Side-chain swaps in a nanobody against a DUF5062 protein

The starting design is a 121-residue nanobody that sits across a loop and neighbouring helices of its target, a DUF5062 domain-containing protein from Vibrionales. All structures and effects on binding described here are computed predictions, not laboratory measurements.

Target: MSKTAKLRNEDKLVKKALEIGGKMAKMQGFDLPDSPQPLRVKAIYLFLVDAKQIAPLPESKLDGANIKHRLALWIHKALPDNDPLK

Starting design: QVQLVETGGGLVQPGGSLRLSCTASGFTVYDNNMSWVRQAPGKGLEWLSGIMPRHDLFFYADSVKGRFTISRDNAKNTLYLQMNSLQPDDTAVYFCAKGQGGEDLGLKYYWGQGTQVTVSS

Folding the sequences together gives this model.
């Protein structure tokens, strides 16, 4: 079942993941161009996989919703326990 | 030593096409943040297109989307820009650029001498 329960504040967590992931990518020489969110989400996902920060999704689950959820889980774990987004 | 050499510019008529090439040495195009930028007479630098390191994910400025196509040939260590439907406003010196990361989230670029594209009837 590809359906998974969304995290509380998942949409805001995705935005935070793009912010933090974008800063990490820039430090490694990739300045993410201004682009629509779906393209930015895919770019940051691929960067984090390359950097071994997250495991790749299986091909059968590689879609926009599952990618967003994977990013949200990643940043949720990385944020301090007292962060308002948790 | 990082070196970038742009070629393929020239004079074309409006509606015409050109393919620019950028041959790199001292690094691999595949592994790096590569992009095309241009500078029209009397204007600043305009970013046009980029390609994600190690992935076939492509980015375009709105001004060139649908007309320009970025690509790379890893065997030749070369970046390309296919330019179609050229108009006089595309007249500029075109540069390929390699990004490099920095401490303060600053991005440094290396680029070559550029190649002139002139679109005129």
């Amino acid at each position: 079942m590809s359906k998974t329960a969304k995290l509380r504040n998942e949409d805001k967590l995705v935005k935070k993941a793009l912010e933090i992931g974008g800063k990490m990518a820039k430090m490694q020489g990739f300045d993410l161009p201004d682009s629509p969110q779906p393209l930015r989400v895919k770019a940051i996902y691929l960067f984090l996989v390359d950097a071994k920060q997250i495991a790749p999704l299986p091909e059968s689950k590689l879609d926009g919703a599952n990618i967003k959820h994977r990013l949200a889980l990643w940043i949720h774990k990385a944020l301090p326990d007292n962060d308002p987004l948790k | 030593q990082v070196q970038l050499v742009e070629t393929g510019g020239g004079l074309v008529q409006p509606g015409g096409s050109l393919r620019l090439s950028c041959t790199a040495s001292g690094f691999t195009v595949y592994d790096n943040n590569m992009s095309w930028v241009r500078q029209a007479p009397g204007k600043g630098l305009e970013w046009l297109s980029g390609i994600m390191p190690r992935h076939d994910l492509f980015f375009y400025a709105d001004s060139v989307k649908g007309r320009f196509t970025i690509s790379r040939d890893n065997a030749k260590n070369t970046l390309y820009l296919q330019m179609n439907s050229l108009q006089p406003d595309d007249t500029a010196v075109y540069f390929c650029a390699k990004g490099q990361g920095g401490e303060d989230l600053g991005l440094k670029y290396y680029w070559g001498q550029g190649t002139q594209v002139t679109v005129s009837s």

Numbering runs sequentially along each chain and follows no antibody scheme. The binder's CDR2 loop lays M52, P53, L57 and F59 on a largely hydrophobic patch that includes target F30, L39, A43 and L46, while binder R54 and H55 make polar contacts with target D50. Binder N33 in CDR1 and W47 in the framework meet the target loop spanning G29 to P33. In CDR3, L105 rests on target K26 and M27, and L107 on target G29 and D31.

Every swap is in the binder. Each variant is built from and compared with the reference, the best design so far, which at first is the starting design.

Q: What does P53T in CDR2 do?

A: The variant is expected to be a weaker binder and is set aside. Proline rests against target F30, whereas with threonine the binder cannot be placed reliably. Proline probably supplies both a nonpolar surface for the aromatic ring and a backbone constraint that shapes CDR2.

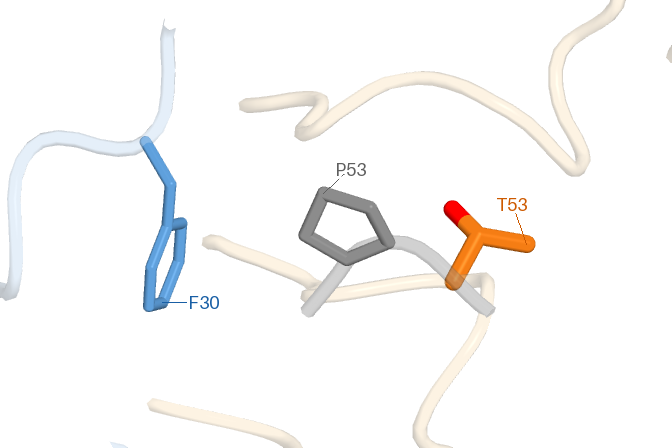
P53T near target F30, overlaid on the reference pose, with the old side chain gray, the new one orange and target residues blue. Here and below, any dashes link polar atoms that lie close in one sampled model; a bond that most other predictions lack is treated as absent in the text.

Q: How does H55M, also in CDR2, compare?

A: A much weaker binder is expected, so H55 stays. Histidine lies against target L46 and hydrogen-bonds to target D50. Methionine is hydrophobic but cannot donate that bond, which may be why no dependable pose emerges.

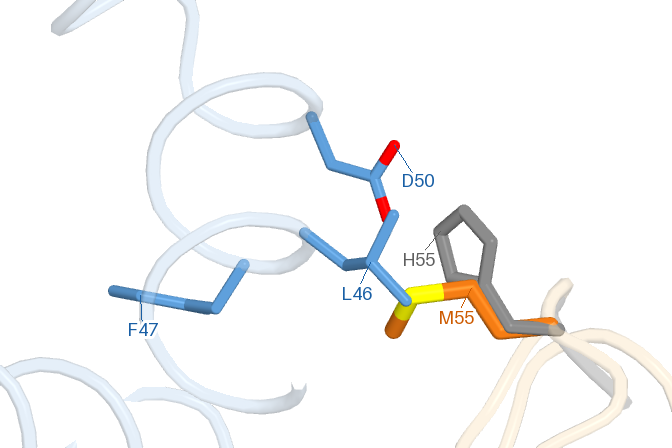
H55M on the reference pose, beside target L46, F47 and D50.

Q: What happens with a swap in each CDR: N33D, H55N and G106R?

A: This is expected to be a far weaker binder, and the reference stands. Originally, N33 hydrogen-bonds to the backbone of target G29, H55 bonds to target D50, and G106 grazes target K26. The variant adds charges and shortens the partner of D50, but its placement is uncertain and no single swap can be blamed.

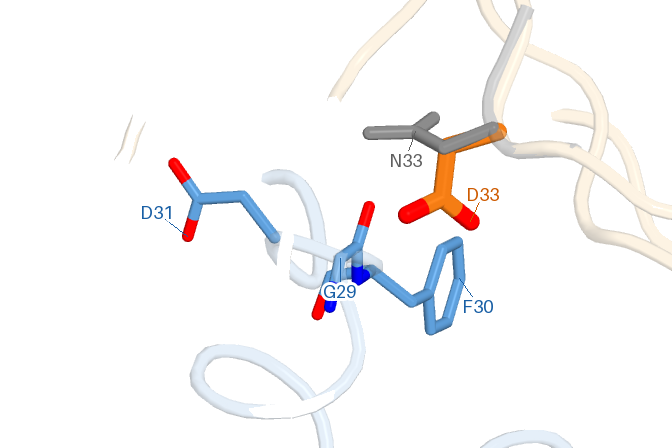
N33D on the reference pose, with target G29, F30 and D31.

Q: Does L57I in CDR2 make a difference?

A: Predicted binding is about the same, and leucine is retained. Both isomers touch target L39 and K42, with isoleucine exchanging target A43 for L46. Binder L107 also picks up target K26. The site seems to accept either aliphatic shape at this size.

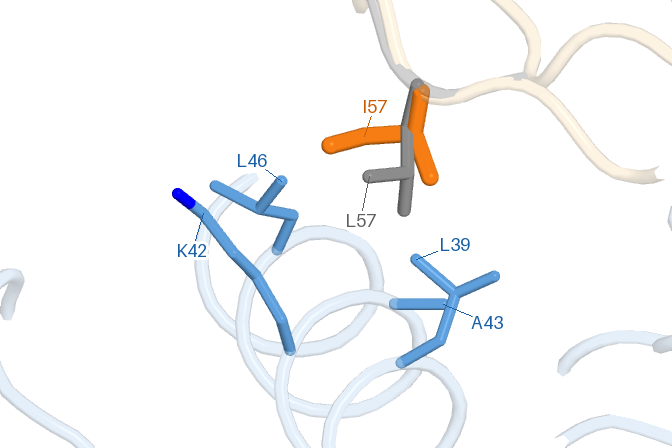
L57I among target L39, K42, A43 and L46.

Q: And L57F at the same position?

A: Phenylalanine is expected to give a much weaker binder and is not kept. Leucine's fit against target L39, K42 and A43 gives way to an unresolved pose. Since isoleucine is tolerated, the likely trouble is the bulk and rigidity of a ring against this helix.

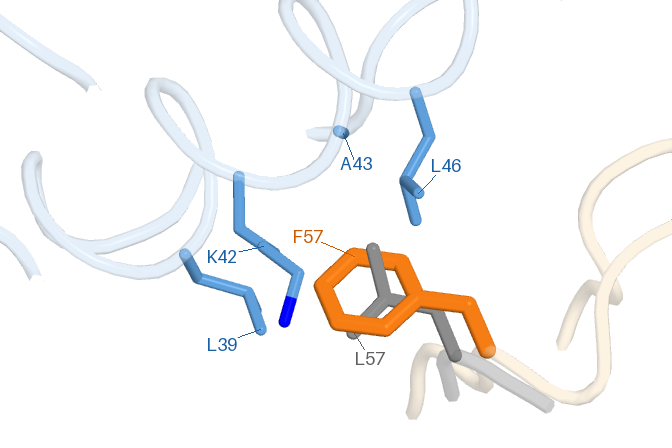
L57F with target L39, K42, A43 and L46.

Q: How do N33H, H55R and G102I fare together across the CDRs?

A: The combination is expected to be a much weaker binder and is dropped. It alters the hydrogen-bond partners of target G29 and D50 and enlarges a glycine that skims target K26 and M27. With no trustworthy pose, the contacts cannot show which change matters.

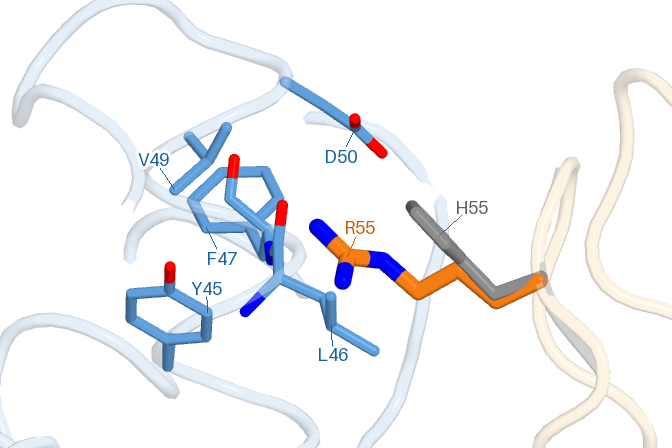
H55R on the reference pose, near target Y45, L46, F47, V49 and D50.

Q: What about M52Y and F59S in CDR2 with L107Y in CDR3?

A: A far weaker binder is expected, leaving the reference unchanged. M52 covers target F30, A43, L46 and F47, F59 covers target F30, L32, P33 and L39, and L107 meets target G29 and D31. The new arrangement is unclear. Serine plausibly removes hydrophobic surface while the tyrosines crowd their sites, though these effects cannot be separated.

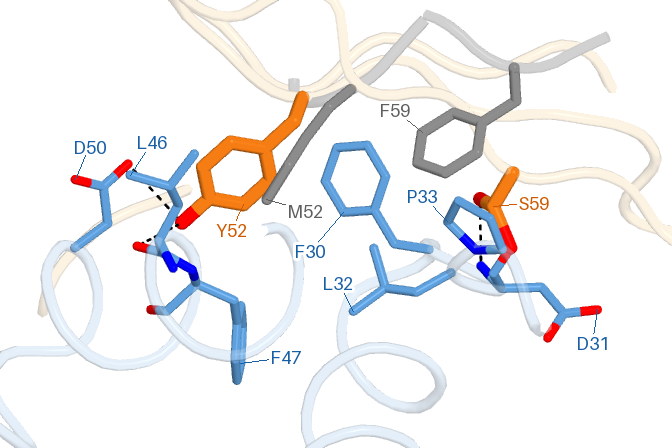
M52Y and F59S with target residues including F30, P33, L46 and F47.

Q: What does H55R do by itself?

A: It is expected to make a much weaker binder, so histidine remains. The contacts with target L46 and D50 have no reliably modelled replacement. Arginine could in principle pair with aspartate, so the result suggests that histidine's compact shape and bonding geometry matter more than positive charge.

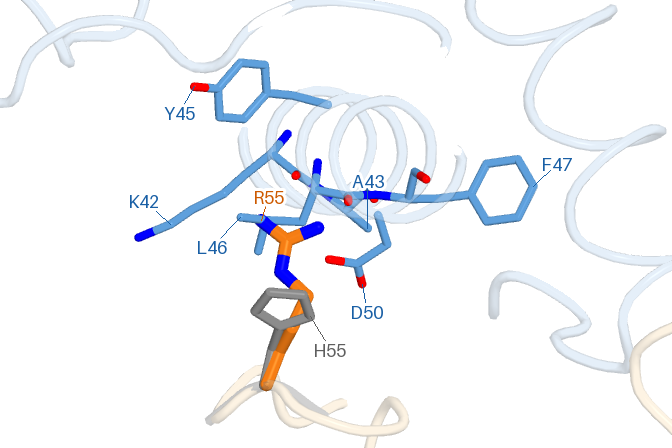
H55R on the reference pose, with target residues including K42, L46 and D50.

Q: What follows from L57F and F58A in CDR2 plus L105G in CDR3?

A: The variant is expected to be a far weaker binder and is discarded. It has no settled pose. In the reference, F58 only brushes target L39, while L105 lies on target K26 and M27. L57F alone gives a large predicted loss, so little can be concluded about its companions.

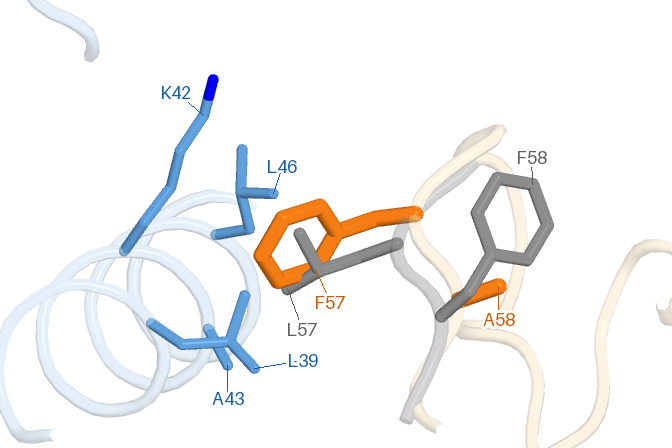
L57F and F58A beside target L39, K42, A43 and L46.

Q: How does the design respond to L105W in CDR3?

A: It is expected to be a comparable binder, and the reference keeps leucine. Tryptophan gives up leucine's contacts with target K26 and M27 and finds no lasting partner, while binder L107 gains K26. The packing at position 105 therefore looks dispensable.

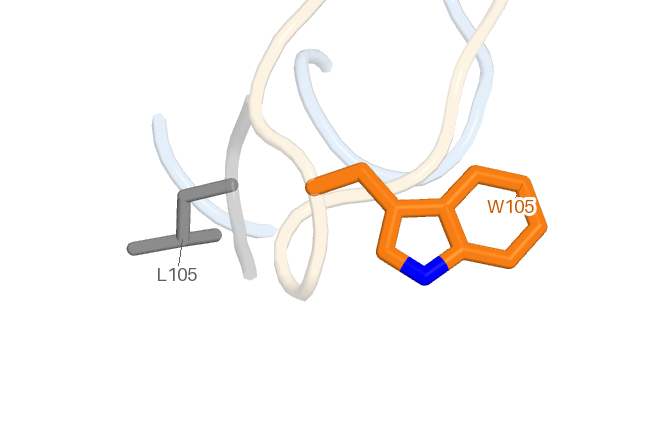
L105W with the earlier binder overlaid on the new pose and no target residue near enough to draw.

Q: What is the effect of N33Y in CDR1?

A: This variant is expected to be a much stronger binder and becomes the reference. Asparagine touches target G29 and F30 and hydrogen-bonds to the G29 backbone. Tyrosine keeps only the F30 contact, and binder L107 gains target K26. A broad aromatic face probably suits F30 well enough to outweigh the lost hydrogen bond.

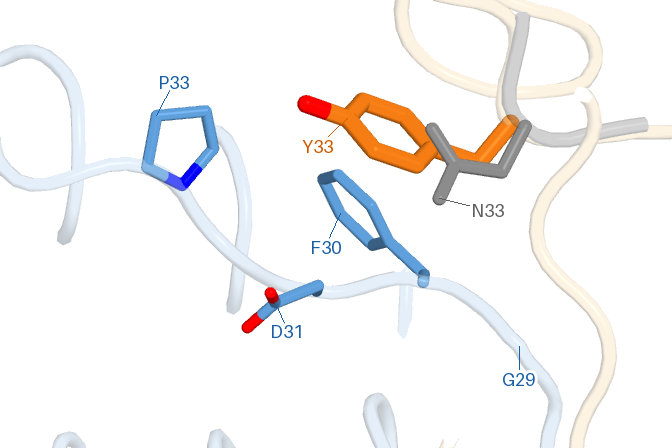
N33Y beside target G29, F30, D31 and P33.

Q: With Y33 in place, what does L105I do?

A: A much weaker binder is expected, and the swap is not adopted. Leucine now only grazes target K26, and isoleucine has no consistent contact. The losses appear elsewhere: binder P53 leaves target F30, and binder L107 leaves target K26 and G29. Isoleucine branches next to the backbone, which may reshape CDR3 and shift the whole binder.

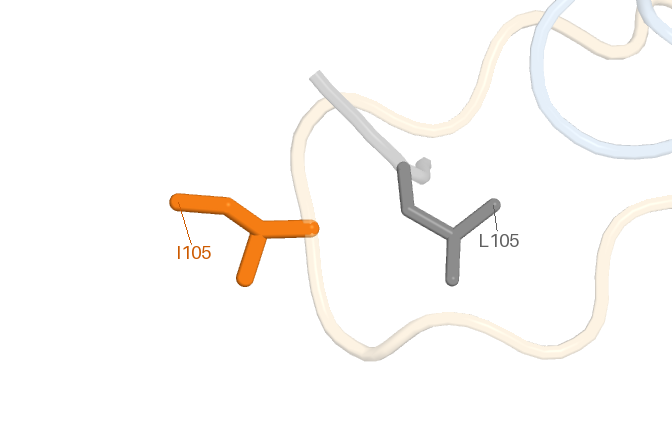
L105I with the earlier binder overlaid on the new pose and no target residue within drawing range.

Q: How does L107V, further along CDR3, turn out?

A: Valine is expected to give a stronger binder and joins Y33 in the reference. It touches target K26, G29 and D31 just as leucine does, and binder Y33 now reaches target P33. The shorter side chain may let the binder settle closer to the target loop.

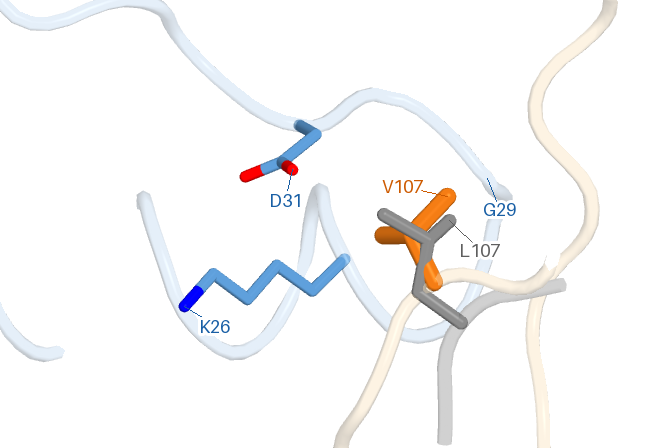
L107V against target K26, G29 and D31.

Q: What comes of L57F in CDR2 with G99S and V107Y in CDR3?

A: The result is expected to be a far weaker binder, so the reference holds. Rings replace the aliphatic side chains facing target L39 and D31, and serine replaces a glycine at the edge of target G29. No reliable pose results. Crowding is plausible, but L57F could account for the loss alone.

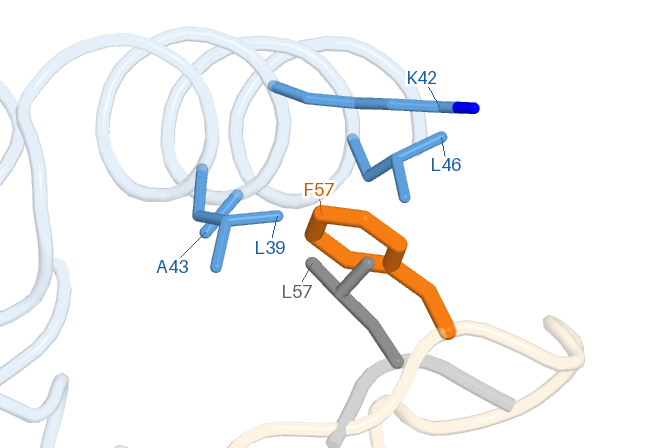
L57F near target L39, K42, A43 and L46.

Q: What happens when CDR3 takes G101A, L105G and G106V?

A: This is expected to be a stronger binder, and all three swaps enter the reference. G101 only skims target K26 through G29, whereas alanine sits against M27 and Q28. Position 105 still grazes target K26, while position 106 loses its faint contact there. Binder Y109 gains target D31. The alanine methyl may fill a small gap, and relocating glycine may help the loop bend, but the credit belongs to the set.

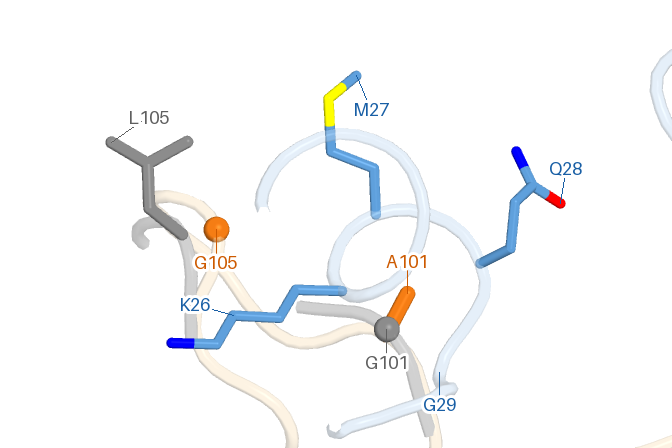
G101A and L105G with target K26, M27, Q28 and G29.

Q: How do L57F and F58A in CDR2 fare alongside V107F in CDR3?

A: Together they are expected to make a much weaker binder and are not carried forward. The reference has L57 against target L39, K42 and A43, F58 just brushing L39, and V107 against target K26, G29 and D31. The variant cannot be placed with confidence. Both new rings may be too large, although L57F again obscures the other swaps' effects.

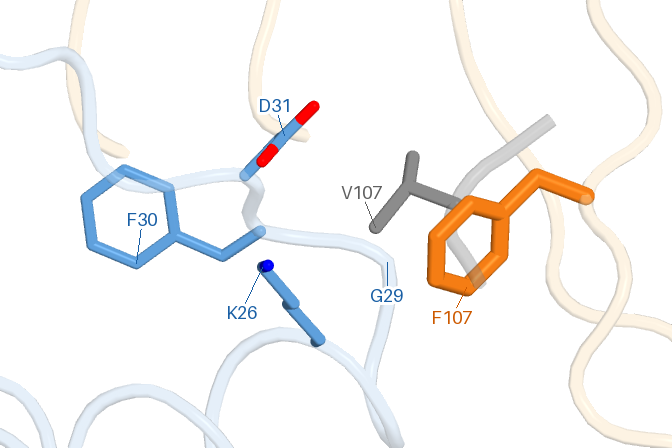
V107F on the reference pose, with target K26, G29, F30 and D31.

The best design of the series carries N33Y, G101A, L105G, G106V and L107V. It is expected to be a much stronger binder than the starting design, and its interface is predicted with confidence.

Final design: QVQLVETGGGLVQPGGSLRLSCTASGFTVYDNYMSWVRQAPGKGLEWLSGIMPRHDLFFYADSVKGRFTISRDNAKNTLYLQMNSLQPDDTAVYFCAKGQAGEDGVVKYYWGQGTQVTVSS

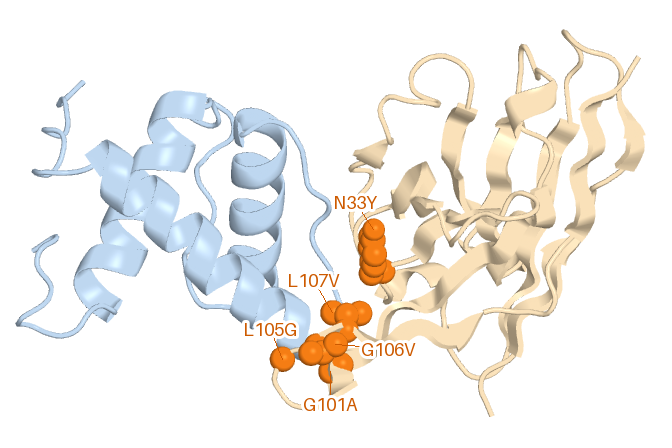
The whole final complex, with the target pale blue, the binder pale orange and side chains that differ from the start as orange spheres.

For this target, the predictions favor hydrophobic cover around its F30, supplied by binder Y33, M52, P53 and F59, with binder W47 against target P33. Tyrosine at 33 gives the largest predicted gain from a single swap, and proline is preferred to threonine at 53. Along the target helix, they favor a medium-sized aliphatic residue at binder position 57 and histidine at 55, which both touches target L46 and hydrogen-bonds to target D50. The initial salt bridge from binder R54 to D50 is absent from the final model.

In CDR3, the predictions favor compact side chains facing the target: valine at 107 and, as part of a set with G105 and V106, alanine at 101. In that setting binder Y109 hydrogen-bonds to target D31. They argue against phenylalanine at 57, methionine or arginine at 55, and isoleucine at 105, where a residue with almost no target contact can still disturb the modelled interface. Aromatic residues at 107 and replacements for M52 or F59 deserve caution, though they appear only in combination with other swaps.